The chemical problem at this site on a bacterial MoaD/ThiS family protein was one of mixed character. Along its strands and loops, nonpolar side chains lay beside acidic ones and beside exposed backbone, so a binder had to cover greasy surface without stranding the polar groups next to it. All the structures and outcomes described here were predicted by computation, and none was measured in an experiment.

The target sequence was: MESNWDGSASPFQKERKLAHVTLPRSLSEKVEGELELEVDARNVRALIRALDLRFPGIGEILSGQTAVAIDGEILSEAGIEPLSAQSEVHFLPRVGGG

The starting binder, a helical miniprotein of 75 residues, was: LRRLLERIGYYIVYLEELGDHRNARRLQRLKNRLGRRPSRRLARRIVRVAKRIARRLRHRFLRRMTIFIEREAAR

The two are predicted to dock like this:
Amino acid sequence: MESNWDGSASPFQKERKLAHVTLPRSLSEKVEGELELEVDARNVRALIRALDLRFPGIGEILSGQTAVAIDGEILSEAGIEPLSAQSEVHFLPRVGGG
Amino acid sequence: LRRLLERIGYYIVYLEELGDHRNARRLQRLKNRLGRRPSRRLARRIVRVAKRIARRLRHRFLRRMTIFIEREAAR
């Protein structure tokens, strides 16, 4: 295990799964204008967690006030949805019922 | 019908994010009408309008959204 640590040229670096994320314009102030981001996350839950670390407080908004669309599909159960390196993830304002 | 209206709703939200407020209002009126009086004819009209918008804007994400709307409308 430790023998692999000095493998900074390890082939495993080439499999980073950076999702392209688009945030709703209403969050512009909270993310300082960074509405398009690339984030290393394996699923949507991890993606939200990573975004909240970078911009404290938005994780609660993304979890509760937005819907997630991945590659054009609106997801009912987005938290565990896996992401690929070419996933296009959009957080959209939730369309309110009443 | 609930899933169809939801998907149409998010298509409209995405048009607002793109700044296409005219098409967003047009689809909103059609969506509201479909929700009050469900109709296969009206659902097919909404699909046709959404496809035309996506093609005219040449927007890949919108085009993919129309695929899911069309599948839901066909149920």

Binder helix 1 lay against the target's H90 to V95 stretch and reached P24 and R25, while helix 4 covered the target's A69 to E73 segment and E88. Each candidate was made from, and compared with, the best design so far, which I call the reference.

The first candidate was M65→N, in helix 4, where methionine rested against the target's G72. The modeled complex suggested that this edit greatly loosened binding. No reliable placement of the binder emerged, so there were no new contacts to read. Glycine leaves its backbone exposed, and a short polar amide was probably a poor substitute for the flexible nonpolar chain that had covered it.

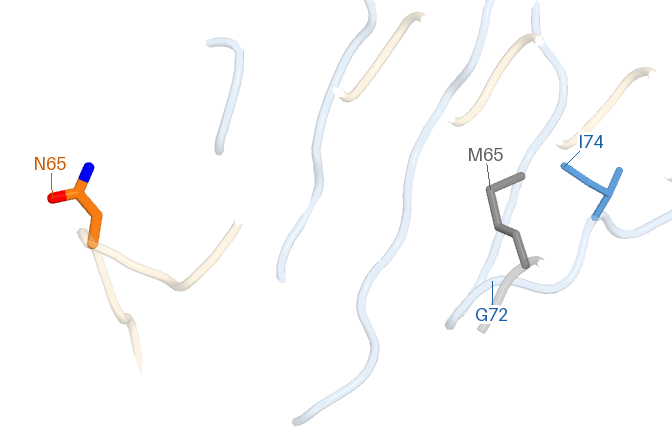
M65→N near target G72 and I74, with the variant laid onto the earlier pose, the old side chain in gray, the new in orange and target residues in blue. Throughout, dashed lines are the polar contacts of just the one model drawn; only those that persist from model to model count as bonds in the text.

Y10→I/R60→Y altered both helices. Y10 contacted the target's A67, I74, L92, R94 and V95 and hydrogen-bonded to the V95 backbone, while R60 formed a salt bridge with target E88. In this variant, the predicted interaction was much weakened, and its pose was uncertain. Isoleucine has neither the reach nor the hydroxyl of tyrosine, and tyrosine cannot replace arginine's charge, but either loss could have been responsible.

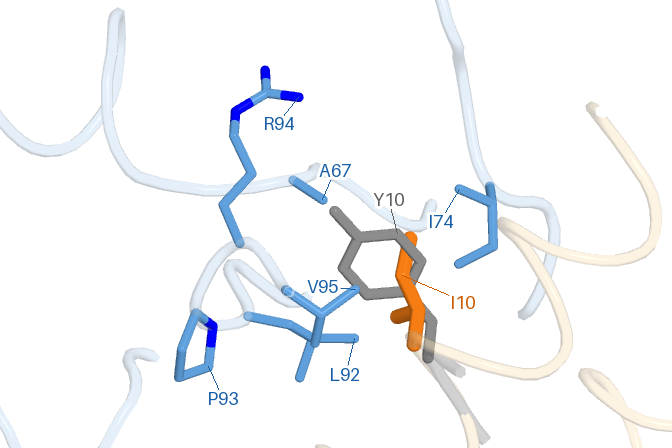
Y10→I among target A67, I74, L92, P93, R94 and V95.

F61→Y added a hydroxyl to the helix 4 ring that lay across the target's A69, D71, G72, E88 and H90. Upon this edit, the complex was predicted to form about as readily. Tyrosine kept those contacts and hydrogen-bonded to the backbone of A69, D71, G72 and E88, while binder E17 lost the bond from its backbone to target R25. The new bonds perhaps only repaid the cost of taking a hydroxyl out of water. The starting design remained the reference.

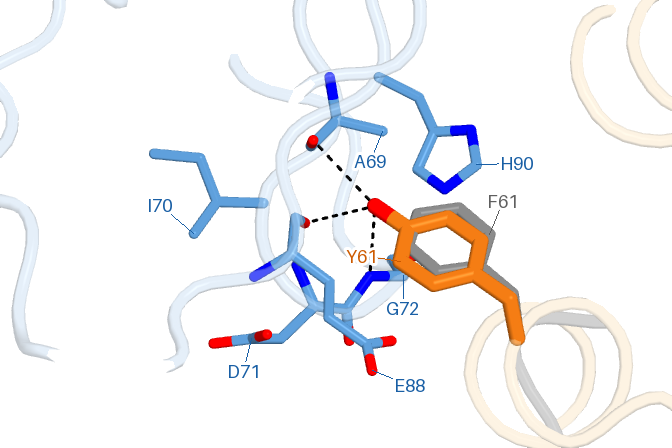
F61→Y against target A69, I70, D71, G72, E88 and H90.

Consider next F61→R/R64→M, which replaced the same ring along with an arginine that touched target D71 and hydrogen-bonded to its backbone. Together they made predicted binding far worse, and the binder could not be placed with confidence. The nearby acids might seem to invite arginine at 61, but the pair removed both a broad aromatic face and a polar link to D71, and I could not separate those effects.

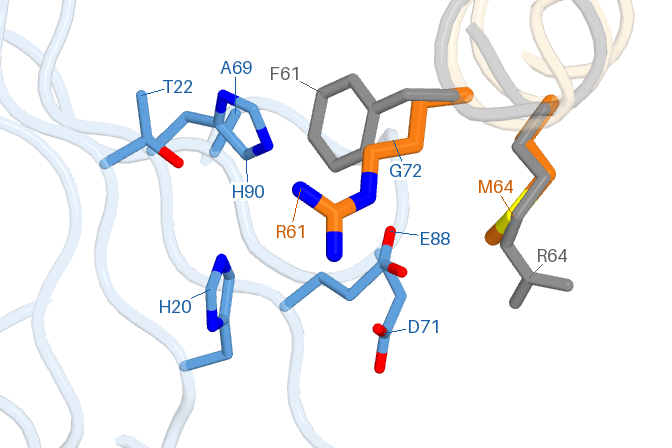
F61→R/R64→M laid onto the earlier pose, near target A69, D71, G72, E88 and H90.

G9→A concerned a helix 1 glycine that only grazed the target's V95. The model suggested that the edit tightened binding, and this candidate became the reference. The added methyl group settled against V95. Alanine also favors a helix more than glycine does, so better packing and a steadier helix may both have contributed.

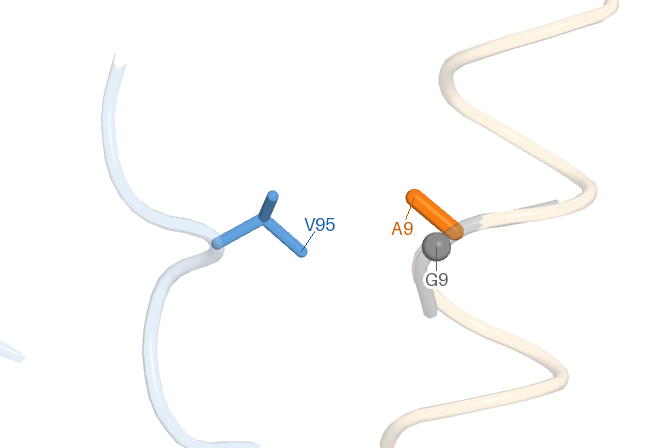
G9→A beside target V95.

E17→Q/F68→H came next. E17, in helix 1, touched the target's P24 and P93 and shared backbone-mediated hydrogen bonds with R25, while F68, in helix 4, lay over target G72 and E73. In this variant, the computed interaction was weakened. Both new residues kept the old contacts, which therefore did not explain the result. Losing a negative charge near R25, or making the ring at 68 more polar, could have mattered.

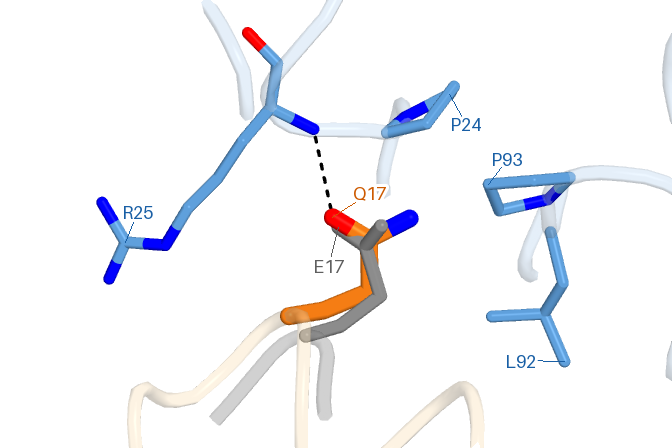
E17→Q beside target P24, R25, L92 and P93.

M65→Q returned to the methionine over target G72. Upon this edit, the modeled complex formed less readily. Glutamine hydrogen-bonded to the G72 backbone, and binder F61 gained contact with target L92 but lost D71 and E88. Both amides tried at 65 had thus done worse than methionine, which suggested that nonpolar cover was worth more here than a hydrogen bond. Glutamine's extra length may explain why it cost less than asparagine.

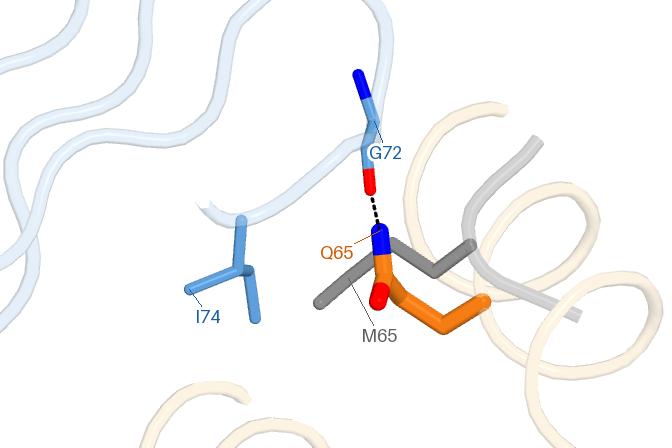
M65→Q near target G72 and I74.

Take H59→N, in the binder loop just before helix 4, where histidine had no persistent contact with the target. It improved predicted binding and was carried forward. Asparagine made no lasting contact either, and binder Y14 lost a hydrogen bond it had been making to target H90. The contacts offered no explanation, although asparagine often suits turns and helix starts and may have steadied the binder itself.

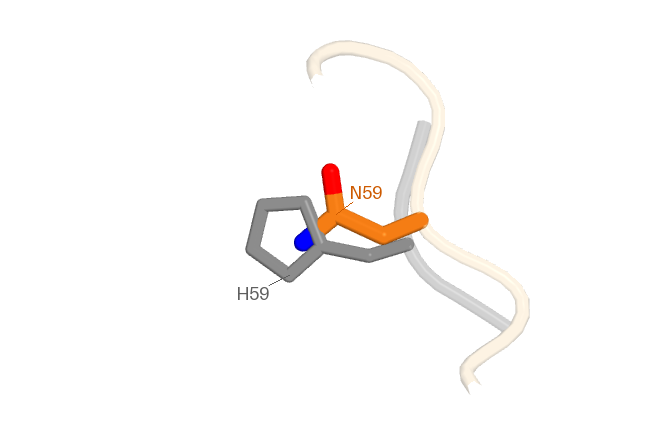
H59→N, with no target residue close enough to be drawn.

Y14→F removed the hydroxyl from a helix 1 tyrosine that now simply leaned on target H90. The modeled complex pointed to tighter binding, and the edit joined the reference. Phenylalanine touched both H90 and L92 of the target, and binder F61 gained contact with target I70. A hydroxyl with no steady partner may have been a burden at this position.

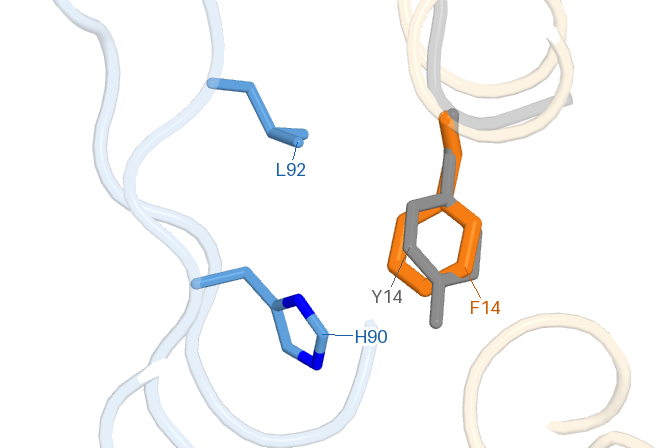
Y14→F against target H90 and L92.

E17→I put a branched hydrocarbon in place of the glutamate that touched target P24 and P93 and hydrogen-bonded with R25. The variant's predicted interaction was weakened. Isoleucine lost those contacts and only brushed target L92, while binder V13 came away from P93 and binder F14 from L92. This end of helix 1 seemed to need a longer, polar side chain to hold it against the target.

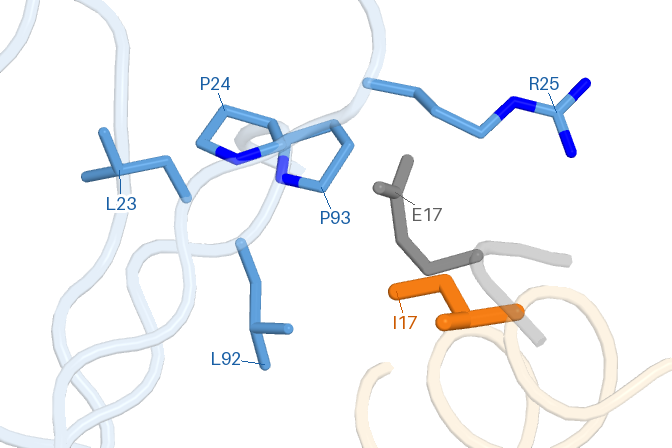
E17→I near target L23, P24, R25, L92 and P93.

F68→Q exchanged the ring lying over target G72 and E73 for an amide. With this edit, the complex was expected to form less readily. Glutamine hardly reached either residue. A flat nonpolar ring probably covered this loop better, a reading consistent with the earlier histidine candidate, though that one had carried a second edit.

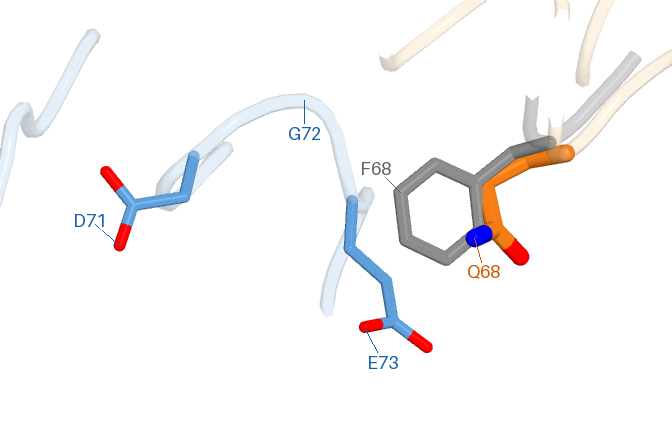
F68→Q near target D71, G72 and E73.

Then came A9→K, at the alanine resting on target V95. It left predicted binding about where it was. Lysine kept the V95 contact and hydrogen-bonded to its backbone, while binder V13 gained contact with V95 and binder M65 with target I74. The position evidently had room for a long chain, but ordering a flexible lysine may have offset the extra contacts. Alanine stayed in the reference.

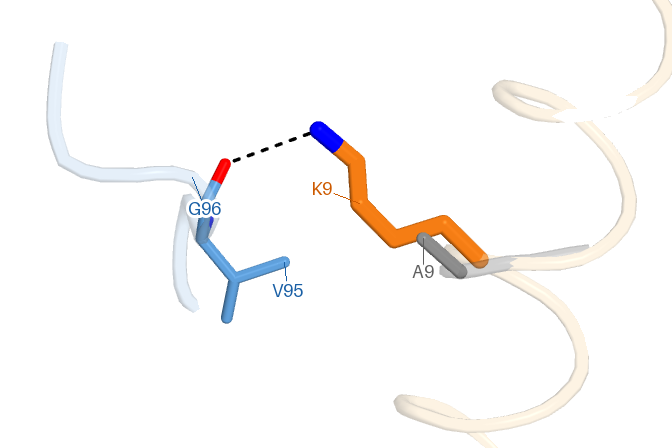
A9→K beside target V95 and G96.

R7→K/R64→K changed two arginines while keeping their charge. R7, in helix 1, skimmed the target's E73 and I74, and R64 by now both touched D71 and formed a salt bridge with it. The model suggested that the pair tightened binding, and both edits entered the reference. K7 had no consistent target contact, and K64 preserved the packing and salt bridge with D71. No new contact accounted for the gain, and neither edit could be credited alone.

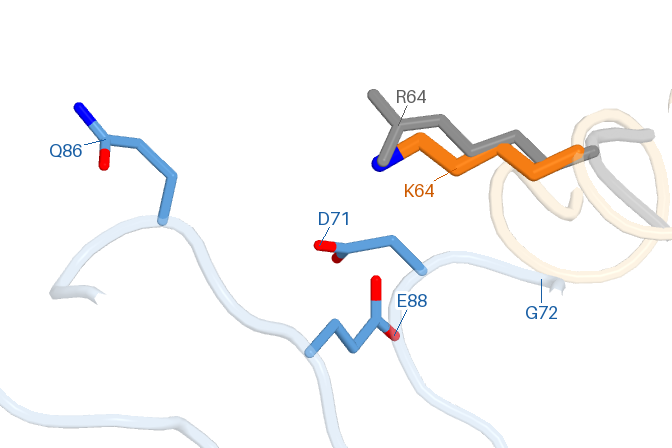
R64→K near target D71, G72, Q86 and E88.

F14→E/H21→Y replaced the ring against target H90 and L92, together with a helix 2 histidine that made no regular contact with the target. In this variant, the computed interaction was roughly preserved, and the reference stood. E14 hydrogen-bonded to H90, while Y21 stayed off the interface. Binder V13 picked up L92, and binder F61 lost target I70. The polar bond and V13 may have compensated for the missing ring, although an indirect effect of Y21 could not be excluded.

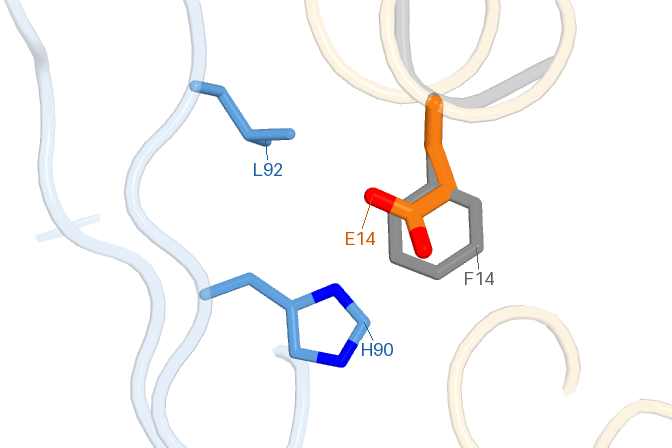
F14→E beside target H90 and L92.

K64→E reversed the charge on the lysine paired with target D71. Upon this edit, the complex was predicted to form less readily. The salt bridge disappeared, and glutamate made only glancing contact with D71 and G72. Repulsion from this acidic loop, on top of the lost ion pair, was the likely cause.

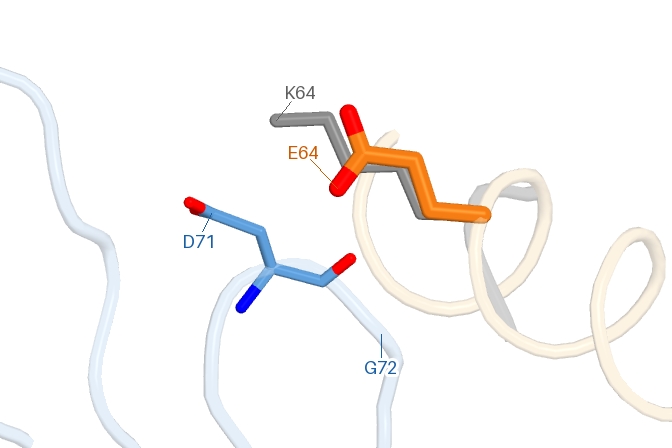
K64→E near target D71 and G72.

Consider F14→R, again at the ring that met target H90 and L92. It worsened predicted binding sharply. Arginine kept H90 but not L92, and binder F61 lost target I70. The glutamate candidate had given up the same contacts at little cost, so those losses were not a sufficient explanation. A long cation beside H90, without the hydrogen bond that glutamate made, may have been especially hard to accommodate.

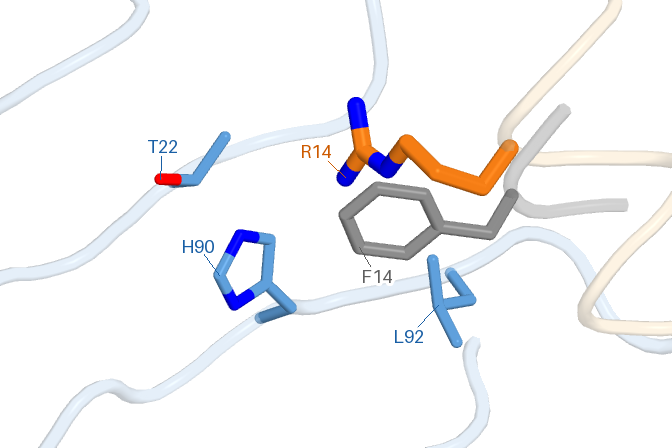
F14→R near target T22, H90 and L92.

F14→Y restored the hydroxyl to that ring against target H90 and L92. The modeled complex indicated looser binding, and phenylalanine was retained. Tyrosine touched both residues, so contact with L92 could not by itself explain phenylalanine's advantage. The result agreed with the earlier edit in the opposite direction, and again suggested a cost for an unpaired hydroxyl.

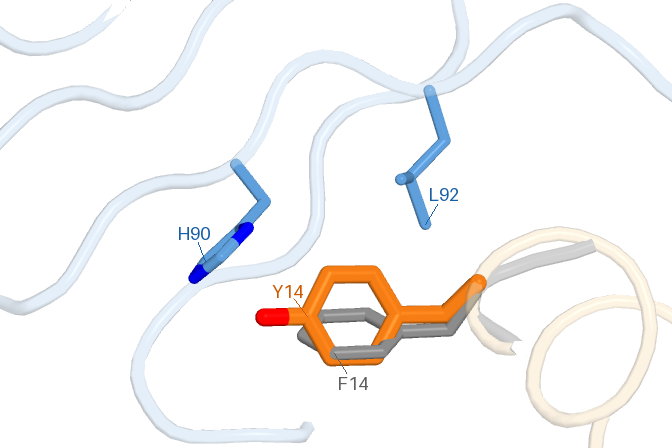
F14→Y against target H90 and L92.

The best design overall carried R7→K/G9→A/Y14→F/H59→N/R64→K. It was predicted to bind far better than the starting design, with a confidently modeled interface.

Its sequence was: LRRLLEKIAYYIVFLEELGDHRNARRLQRLKNRLGRRPSRRLARRIVRVAKRIARRLRNRFLRKMTIFIEREAAR

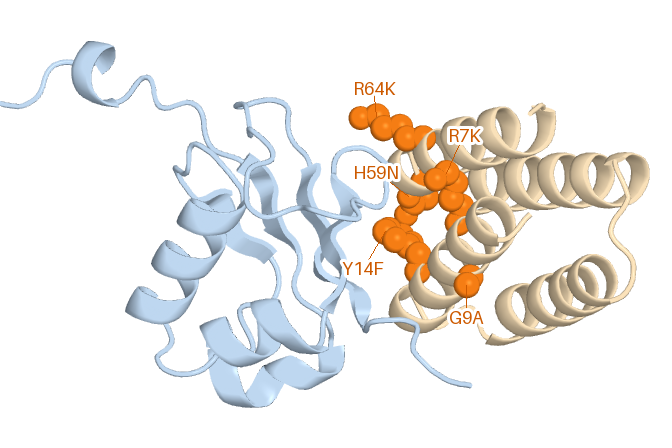
The whole final complex, with the target in pale blue, the binder in pale orange and the side chains that differ from the start as orange spheres.

On helix 1, the predictions favored alanine over glycine at binder position 9, against target V95, with lysine tolerated. Y10 spanned the target's A67, I74, L92, R94 and V95 and looked worth keeping, though it was never edited alone, and V13 covered target P93. Position 14, facing target H90 and L92, did better with phenylalanine than with tyrosine and much worse with arginine, while glutamate was tolerated in a paired edit. Position 17 did best as glutamate beside target P24 and R25.

On helix 4, the predictions favored an aromatic ring at 61, either phenylalanine or tyrosine, a positive charge at 64 for target D71, and nonpolar cover from M65 and F68 over target G72 and E73. Asparagine was preferred to histidine at 59, away from the interface. The edits to avoid were amides at 65 or 68, an acid at 64, isoleucine at 17 and arginine at 14. In these models the target rewarded well-fitted nonpolar surfaces with charged partners alongside, and extra hydrogen bonds did not by themselves improve a design.